Biochemist: The target is a carboxypeptidase regulatory-like domain-containing protein from Variovorax: MSSVQAFIISKNLRRALLVCACAAGAFGAQAQSAMPQWKGEGAVRYVCGGIGSDESNAIRAAMKDHPLALLFARADGAYLADVQVDIKGADGAPSLTWRASGPVCLVDIPAGRYTISATTTGGDAKSQSVTVGGGSKTASFRF

The starting nanobody, numbered sequentially along its chain, is: DVQLVESGGGLVQPGGSLRLSCAASESISSILMSAWYRQGPGEQRELVAVIFADGKTDYADSVKGRFTISRDNAKNMVYLLMSNLRPEDTAVYYCNRNSGGPWGQGTQVTVSS

Predicted starting complex, target first:
């Protein structure tokens, strides 16, 4: 309850309690808004997830605000994680390879032409050509 | 859509410097990244430099160490400082923000004796 104001007086006990409360508050301050941490190298940044419902909602709500989104699923609609992604840029556009931790990735990447290859852990591979630069785009990979 | 206007190009001697500017006609509510591209005669447009919201940058190999991308968020401006210019840097230079919007007219940079 909100009786914390009554504890201002005792210096020694207050310090011990403040350390404990600060530790609990620090754990609370670590709570995320469900968006995983962005990763990347050079001119490509990405975030992947969508395993949990909160994470899935956050990533999907942000898709329209980012230039590229990738979605990985089986033909029957089951979402796939752990997909090896290879983006290769043409004409000086950047390239990067990563393993997607979840079935949805947001990708912040400069305007340009790209070939995106996705390989499942089972070895199934698909490629798509995508042009980034006319608004947000979603590339769906069905295996 | 927001119109982007490039400026600062011109004729310069090899070894010279220029600073290009990119202005938006309106505020862009969220800027994830800004980038400069160039297109020489008969060539495809190529990425030159990019700057992300957290300030991290990347450059084409051909310009690393000579070009610097920067931005001024208060003025909604993006810059490309070009140093030690070479004839092969001759091109029309374009800027782009968030990998969206139409391409502007660009600004011509000509490096010649």
């Amino acid at each position: 309850m909100s009786s914390v104001q009554a504890f201002i007086i005792s210096k020694n006990l207050r310090r011990a309690l403040l350390v404990c409360a600060c530790a609990a508050g620090a754990f609370g301050a670590q709570a995320q808004s469900a968006m995983p941490q962005w990763k990347g190298e050079g001119a490509v940044r990405y975030v992947c997830g969508g395993i949990g419902s909160d994470e899935s909602n956050a990533i999907r709500a942000a898709m329209k605000d980012h230039p590229l989104a990738l979605l990985f699923a089986r033909a029957d609609g089951a979402y796939l994680a752990d997909v090896q992604v290879d983006i290769k840029g043409a004409d000086g556009a950047p390239s990067l390879t990563w393993r997607a931790s979840g079935p949805v990735c947001l990708v912040d990447i400069p305007a340009g032409r790209y070939t995106i290859s996705a390989t499942t852990t089972g070895g199934d591979a698909k490629s798509q050509s995508v042009t980034v630069g006319g608004g947000s785009k979603t590339a769906s990979f069905r295996f | 859509d927001v119109q982007l206007v490039e400026s600062g190009g011109g004729l310069v001697q090899p070894g010279g410097s220029l600073r290009l500017s990119c202005a938006a006609s309106e505020s862009i509510s969220s800027i994830l990244m800004s980038a400069w591209y160039r297109q020489g005669p008969g060539e495809q447009r190529e990425l030159v430099a990019v700057i992300f919201a957290d300030g991290k940058t990347d450059y084409a190999d051909s310009v690393k160490g000579r070009f610097t991308i920067s931005r001024d968020n208060a003025k909604n401006m993006v810059y490309l400082l070009m140093s030690n210019l070479r004839p092969e840097d001759t091109a029309v230079y374009y800027c782009n923000r968030n990998s969206g919007g139409p391409w502007g007219q660009g600004t011509q940079v000509t490096v010649s004796s």

Structural biologist: Every structure and effect on binding here is computed, and none is measured.

Biochemist: Where does the nanobody stand with F52Y and D58Y in CDR2?

Structural biologist: Ahead of the starting design in predicted binding, so both swaps enter the parent sequence. Y52 keeps the old ring's packing on target R45 and D108 and adds a hydrogen bond to the A43 backbone. Y58 covers target G42 and A43, where aspartate reached only G42. Small residues leave backbone accessible, which may suit tyrosine, though neither swap can take sole credit.

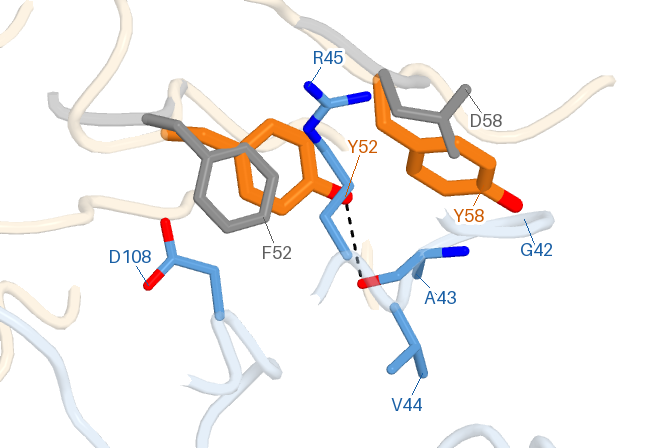
F52Y and D58Y near target G42, A43, R45 and D108, with the old binder laid onto the new pose, old side chains gray, new ones orange and target residues blue. Dashes in these pictures mark polar contacts in a single prediction; only those that persist from model to model count as bonds in the text.

Biochemist: How does binding shift, if at all, with Y52K and N96Y?

Structural biologist: Sharply downward in the prediction, with no reliable pose. Lysine would put positive charge near target R45 in place of the ring, and tyrosine might crowd target A111, where CDR3's N96 rests.

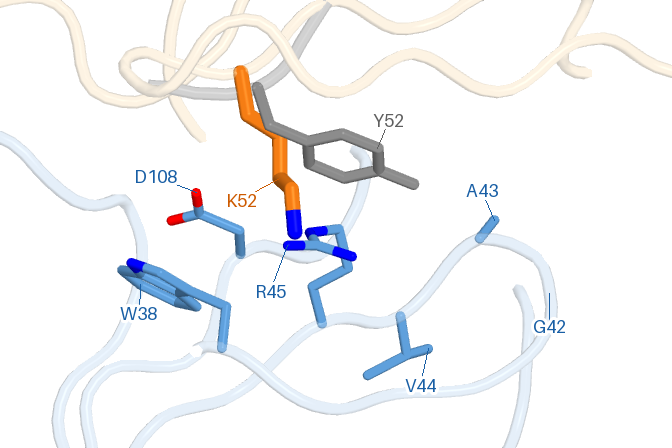
Y52K near target A43, R45 and D108, laid onto the parent's pose.

Biochemist: What do L32F and N96S do to the interaction?

Structural biologist: They are predicted to tighten it, and both carry forward. In CDR1, L32 met only target D65, whereas F32 lies across K64 to P67, G135 and S136. The smaller S96 just grazes target A111, while the binder's N98 gains backbone hydrogen bonds with target G134 and G135. The ring, the extra room or both may help the binder settle against these loops.

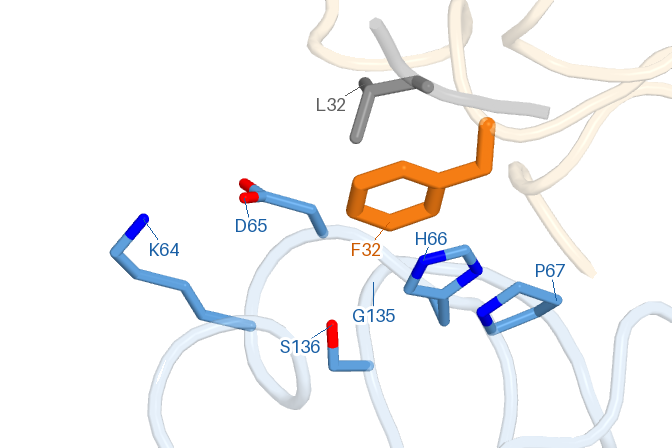
L32F with target K64 to P67, G135 and S136.

Biochemist: Is the variant with N98S and S99H affinity-enhancing, affinity-reducing or neutral?

Structural biologist: Affinity-reducing, by prediction. In CDR3, S98 keeps the backbone bond to target G134 but loses the one to G135 and the packing on P67. H99, like the serine before it, only brushes the target, so it seems to offer little in return.

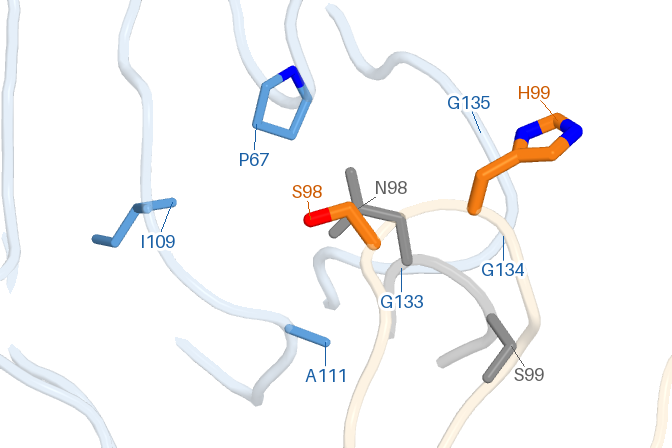
N98S and S99H near target P67, G134 and G135.

Biochemist: How does the variant with F32T and M33W bind compared with the parent sequence?

Structural biologist: Far more weakly, the model suggests, and its placement is uncertain. Threonine offers less surface than F32 to the target loops. Flexible M33 fits against target P67 and D108 to P110, where a rigid tryptophan may be too bulky.

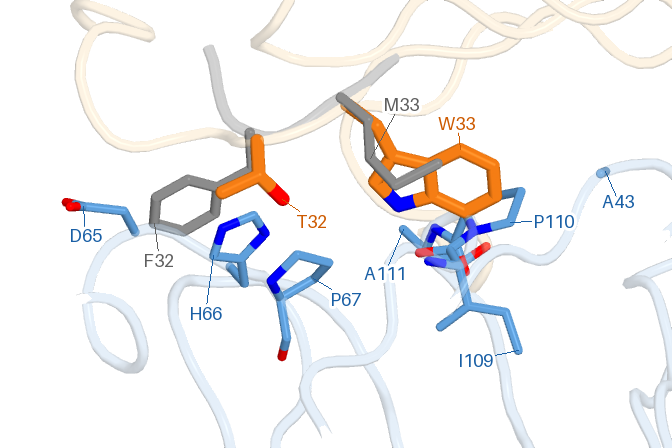
F32T and M33W near target D65 to P67, I109 and P110, laid onto the parent's pose.

Biochemist: Where do Y58T and N98W leave the design?

Structural biologist: Far behind the parent sequence in predicted binding, without a dependable pose. Threonine removes the ring covering target G42 and A43. Tryptophan might disturb the close approach that lets N98 bond to the backbone of target G134 and G135.

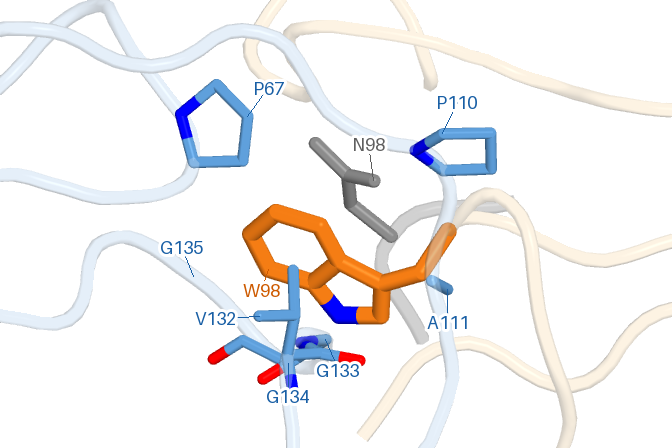
N98W near target P67 and G133 to G135, laid onto the parent's pose.

Biochemist: Which way does binding move with F32L and G100I?

Structural biologist: Predicted binding drops steeply. L32 retains only target H66 from the ring's broad patch. In CDR3, G100 skimmed target G133 and G134, but I100 sits on D65 and H66 instead. The binder also loses N98's bond to target G134 and framework Y37's packing on target G92 and A93, suggesting that the whole fit has shifted.

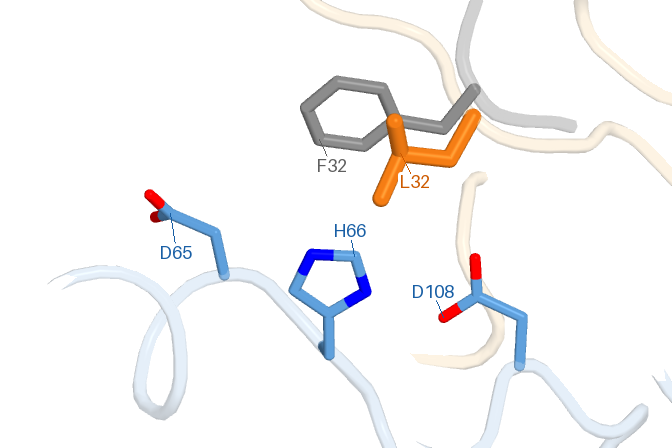
F32L near target D65, H66 and D108, with the old binder laid onto the new pose.

Biochemist: What happens to the interaction with M33I and Y58T?

Structural biologist: It loosens greatly in the model. I33 holds target D108 to P110 but misses P67, and T58 keeps target G42 but misses A43. The binder's Y37 again leaves target G92 and A93. These shorter, branched side chains may lack the necessary reach.

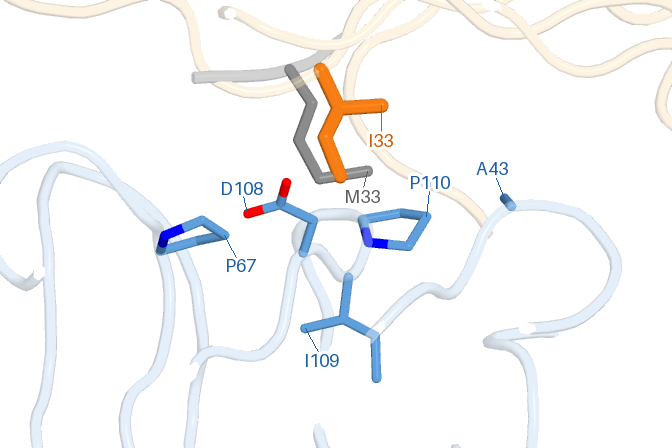
M33I with target P67 and D108 to P110.

Biochemist: How would you classify D54G with S96R?

Structural biologist: As strongly affinity-reducing in the prediction, with no trustworthy pose. Glycine removes the salt bridge from CDR2's D54 to target R45, and arginine puts a long, charged chain where serine barely meets target A111. Either could be responsible.

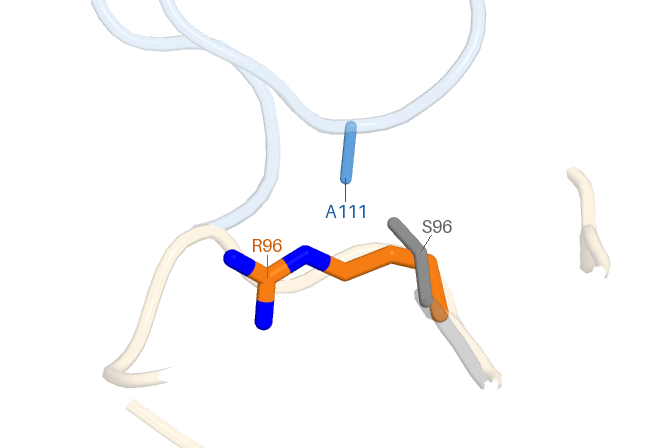
S96R near target A111.

Biochemist: How does the variant with M33L and Y58D compare with the parent sequence?

Structural biologist: It is expected to bind much more weakly, and the model cannot place it with confidence. Leucine may not follow methionine's path between target P67 and P110. Aspartate, the starting residue at 58, gives up the ring on target G42 and A43.

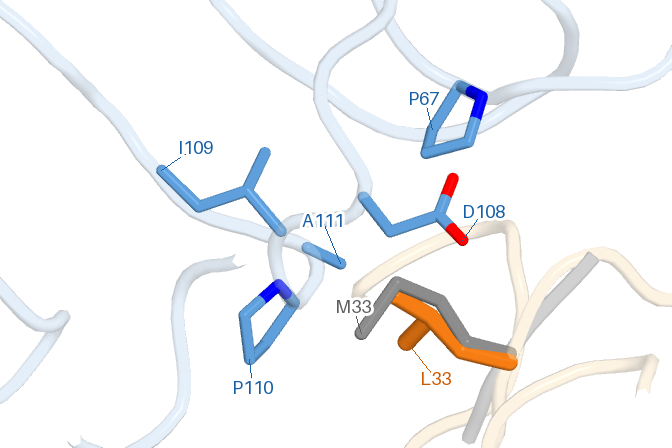
M33L near target P67 and D108 to A111.

Biochemist: Where does the variant with Y58L and G100L stand?

Structural biologist: Far behind in predicted binding, again with an unresolved pose. L58 is hydrophobic but lacks tyrosine's flat face for target G42 and A43. L100 adds nonpolar bulk where glycine passed close to target G133 and G134, which might disrupt CDR3.

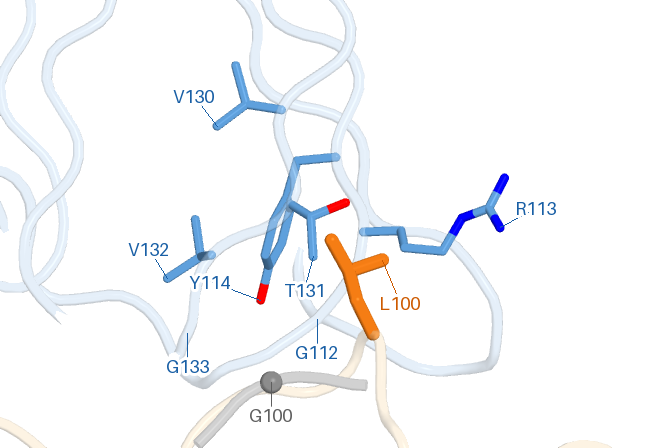
G100L near target V130 to G133, laid onto the parent's pose.

Biochemist: How does binding shift with F32L and G100D?

Structural biologist: Upward in the prediction, and this becomes the parent sequence. D100 rests on target T131. L32 now covers target D65 to P67, G135 and S136, and bonds backbone to backbone with G134, a partner the binder's N98 loses. Y52 gains a bond to the target D108 backbone, V50 reaches target P110, and M33 trades target D108 and I109 for A111.

The variant with F32L and G100I differs only at 100, so aspartate is clearly favored over isoleucine there. With no salt bridge evident, it may work by changing how CDR3 sits.

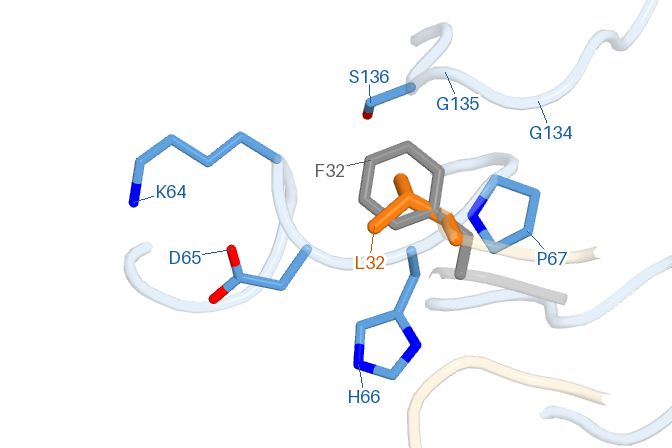
F32L with target K64 to P67 and G134 to S136.

Biochemist: What do Y52F and N98D do to the interaction?

Structural biologist: They loosen it severely in the model, leaving no convincing pose. Y52 now bonds to the backbone of target A43, D108 and I109, and phenylalanine has no hydroxyl to offer. But the starting design docks with F52, so the new charge at 98, beside target G133 to G135, may also matter.

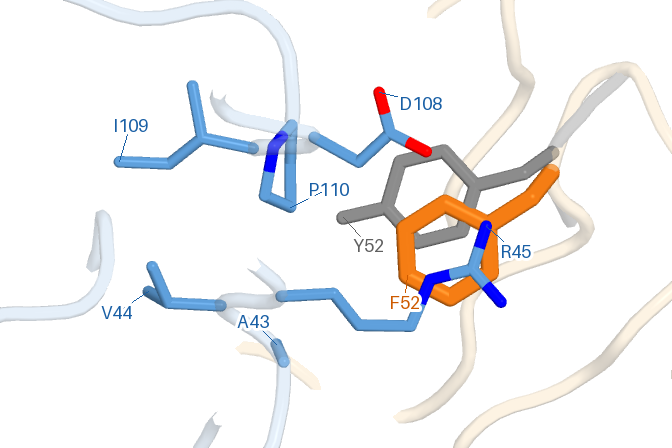
Y52F near target A43, R45, D108 and I109.

Biochemist: Which class fits I31L with R97Q?

Structural biologist: Affinity-reducing, as computed. In CDR1, L31 sits more fully on target G134 than isoleucine did. In CDR3, however, Q97 lacks R97's backbone bond to target G134 and only grazes A111. The binder's Y52 loses its bonds to target D108 and I109, while M33 slips back onto them from A111. Glutamine has the same backbone as arginine, so the effect is probably indirect.

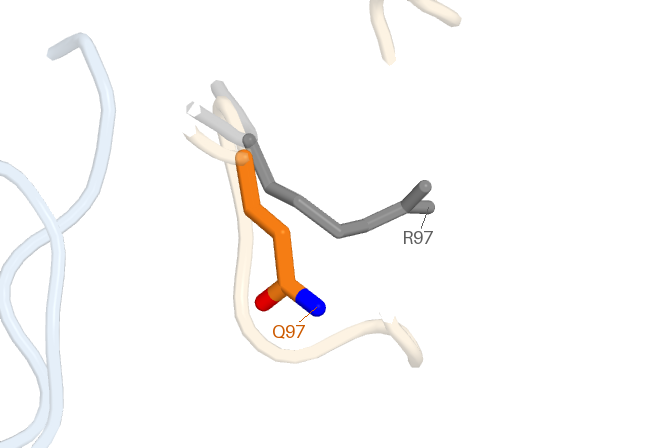
R97Q, with no target residue close enough to be drawn.

Biochemist: How does the variant with L32H and Y52I bind?

Structural biologist: Much more weakly than the parent sequence, by prediction, and with no settled position. Histidine brings polarity to leucine's patch around target H66 and P67. Isoleucine supplies neither the ring against target R45 nor a hydroxyl for the nearby backbone.

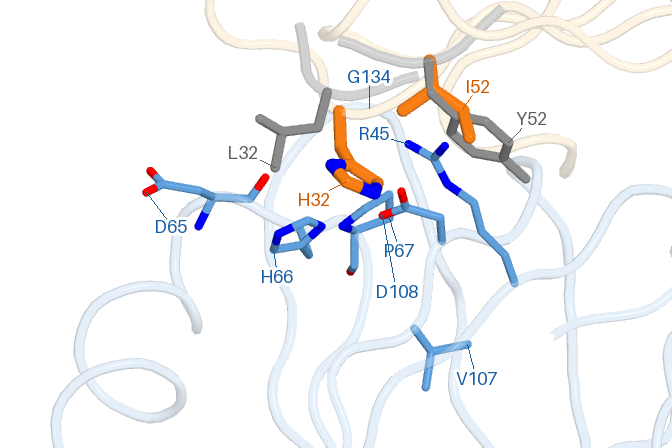
L32H and Y52I near target R45, D65 to P67 and D108, laid onto the parent's pose.

Biochemist: Where do L32G and Y52D put the design?

Structural biologist: Far behind in predicted binding, with no credible pose. Glycine strips away the side chain lying on the target loops. Aspartate could in principle pair with target R45, but it sacrifices the ring and may be repelled by target D108.

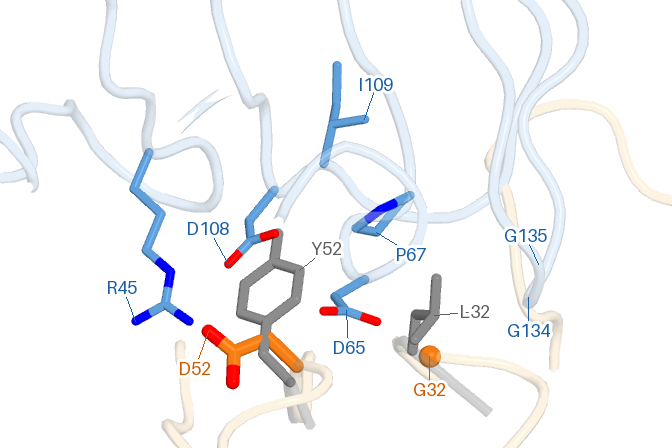
L32G and Y52D near target R45, D65, P67 and D108, laid onto the parent's pose.

Biochemist: Does binding shift with S30Y and L32Y in CDR1?

Structural biologist: It shifts downward in the model. S30 brushed target G134 and L32 spanned the loops, but neither tyrosine keeps a lasting contact. Y52 again loses its bonds to target D108 and I109 as M33 moves onto them. Phenylalanine fits at 32 in an earlier parent, so ring size alone is an unlikely explanation.

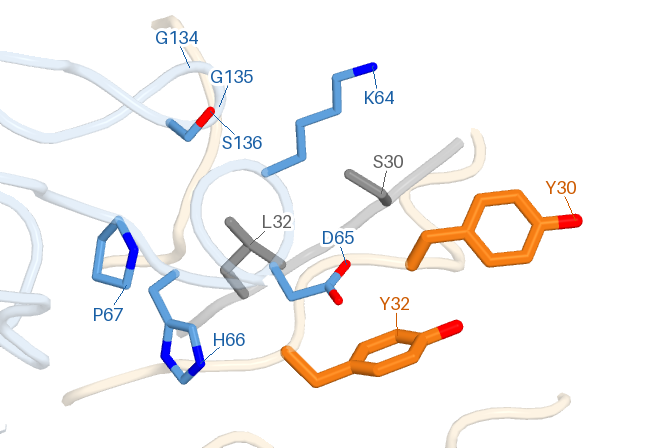
S30Y and L32Y near target K64 to P67 and G134 to S136.

Biochemist: Which design comes out best overall?

Structural biologist: The one carrying F52Y, D58Y, N96S and G100D, with leucine restored at 32. Its modelled interface is confident, and it is predicted to bind far better than the start.

Its sequence is: DVQLVESGGGLVQPGGSLRLSCAASESISSILMSAWYRQGPGEQRELVAVIYADGKTYYADSVKGRFTISRDNAKNMVYLLMSNLRPEDTAVYYCSRNSDGPWGQGTQVTVSS

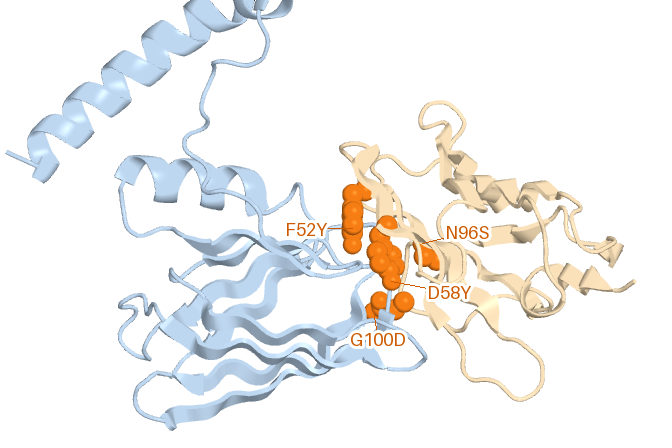
The whole final complex, with the target pale blue, the binder pale orange and side chains that differ from the start as orange spheres.

Biochemist: What does this target want from a binder?

Structural biologist: The predictions favor a CDR2 with tyrosine at 52, packing on target R45 and bonding to exposed backbone, tyrosine at 58 over target G42 and A43, and an acid at 54 paired with R45. In CDR1 they favor leucine or phenylalanine at 32, against the target loops around H66 and G135, and flexible methionine at 33 by target P67 and P110. Framework Y37 bonds to the target A111 backbone, and L47 rests on target P94 and P110, though neither is varied here.

In CDR3 they favor a small residue at 96, arginine at 97 with its backbone against target G134, asparagine at 98, and aspartate at 100 on target T131. They argue against losing either CDR2 tyrosine, replacing M33, or adding bulk at 96 or 98 or a large hydrophobe at 100. Since the swaps all come in pairs, most of these single-position preferences remain inferences.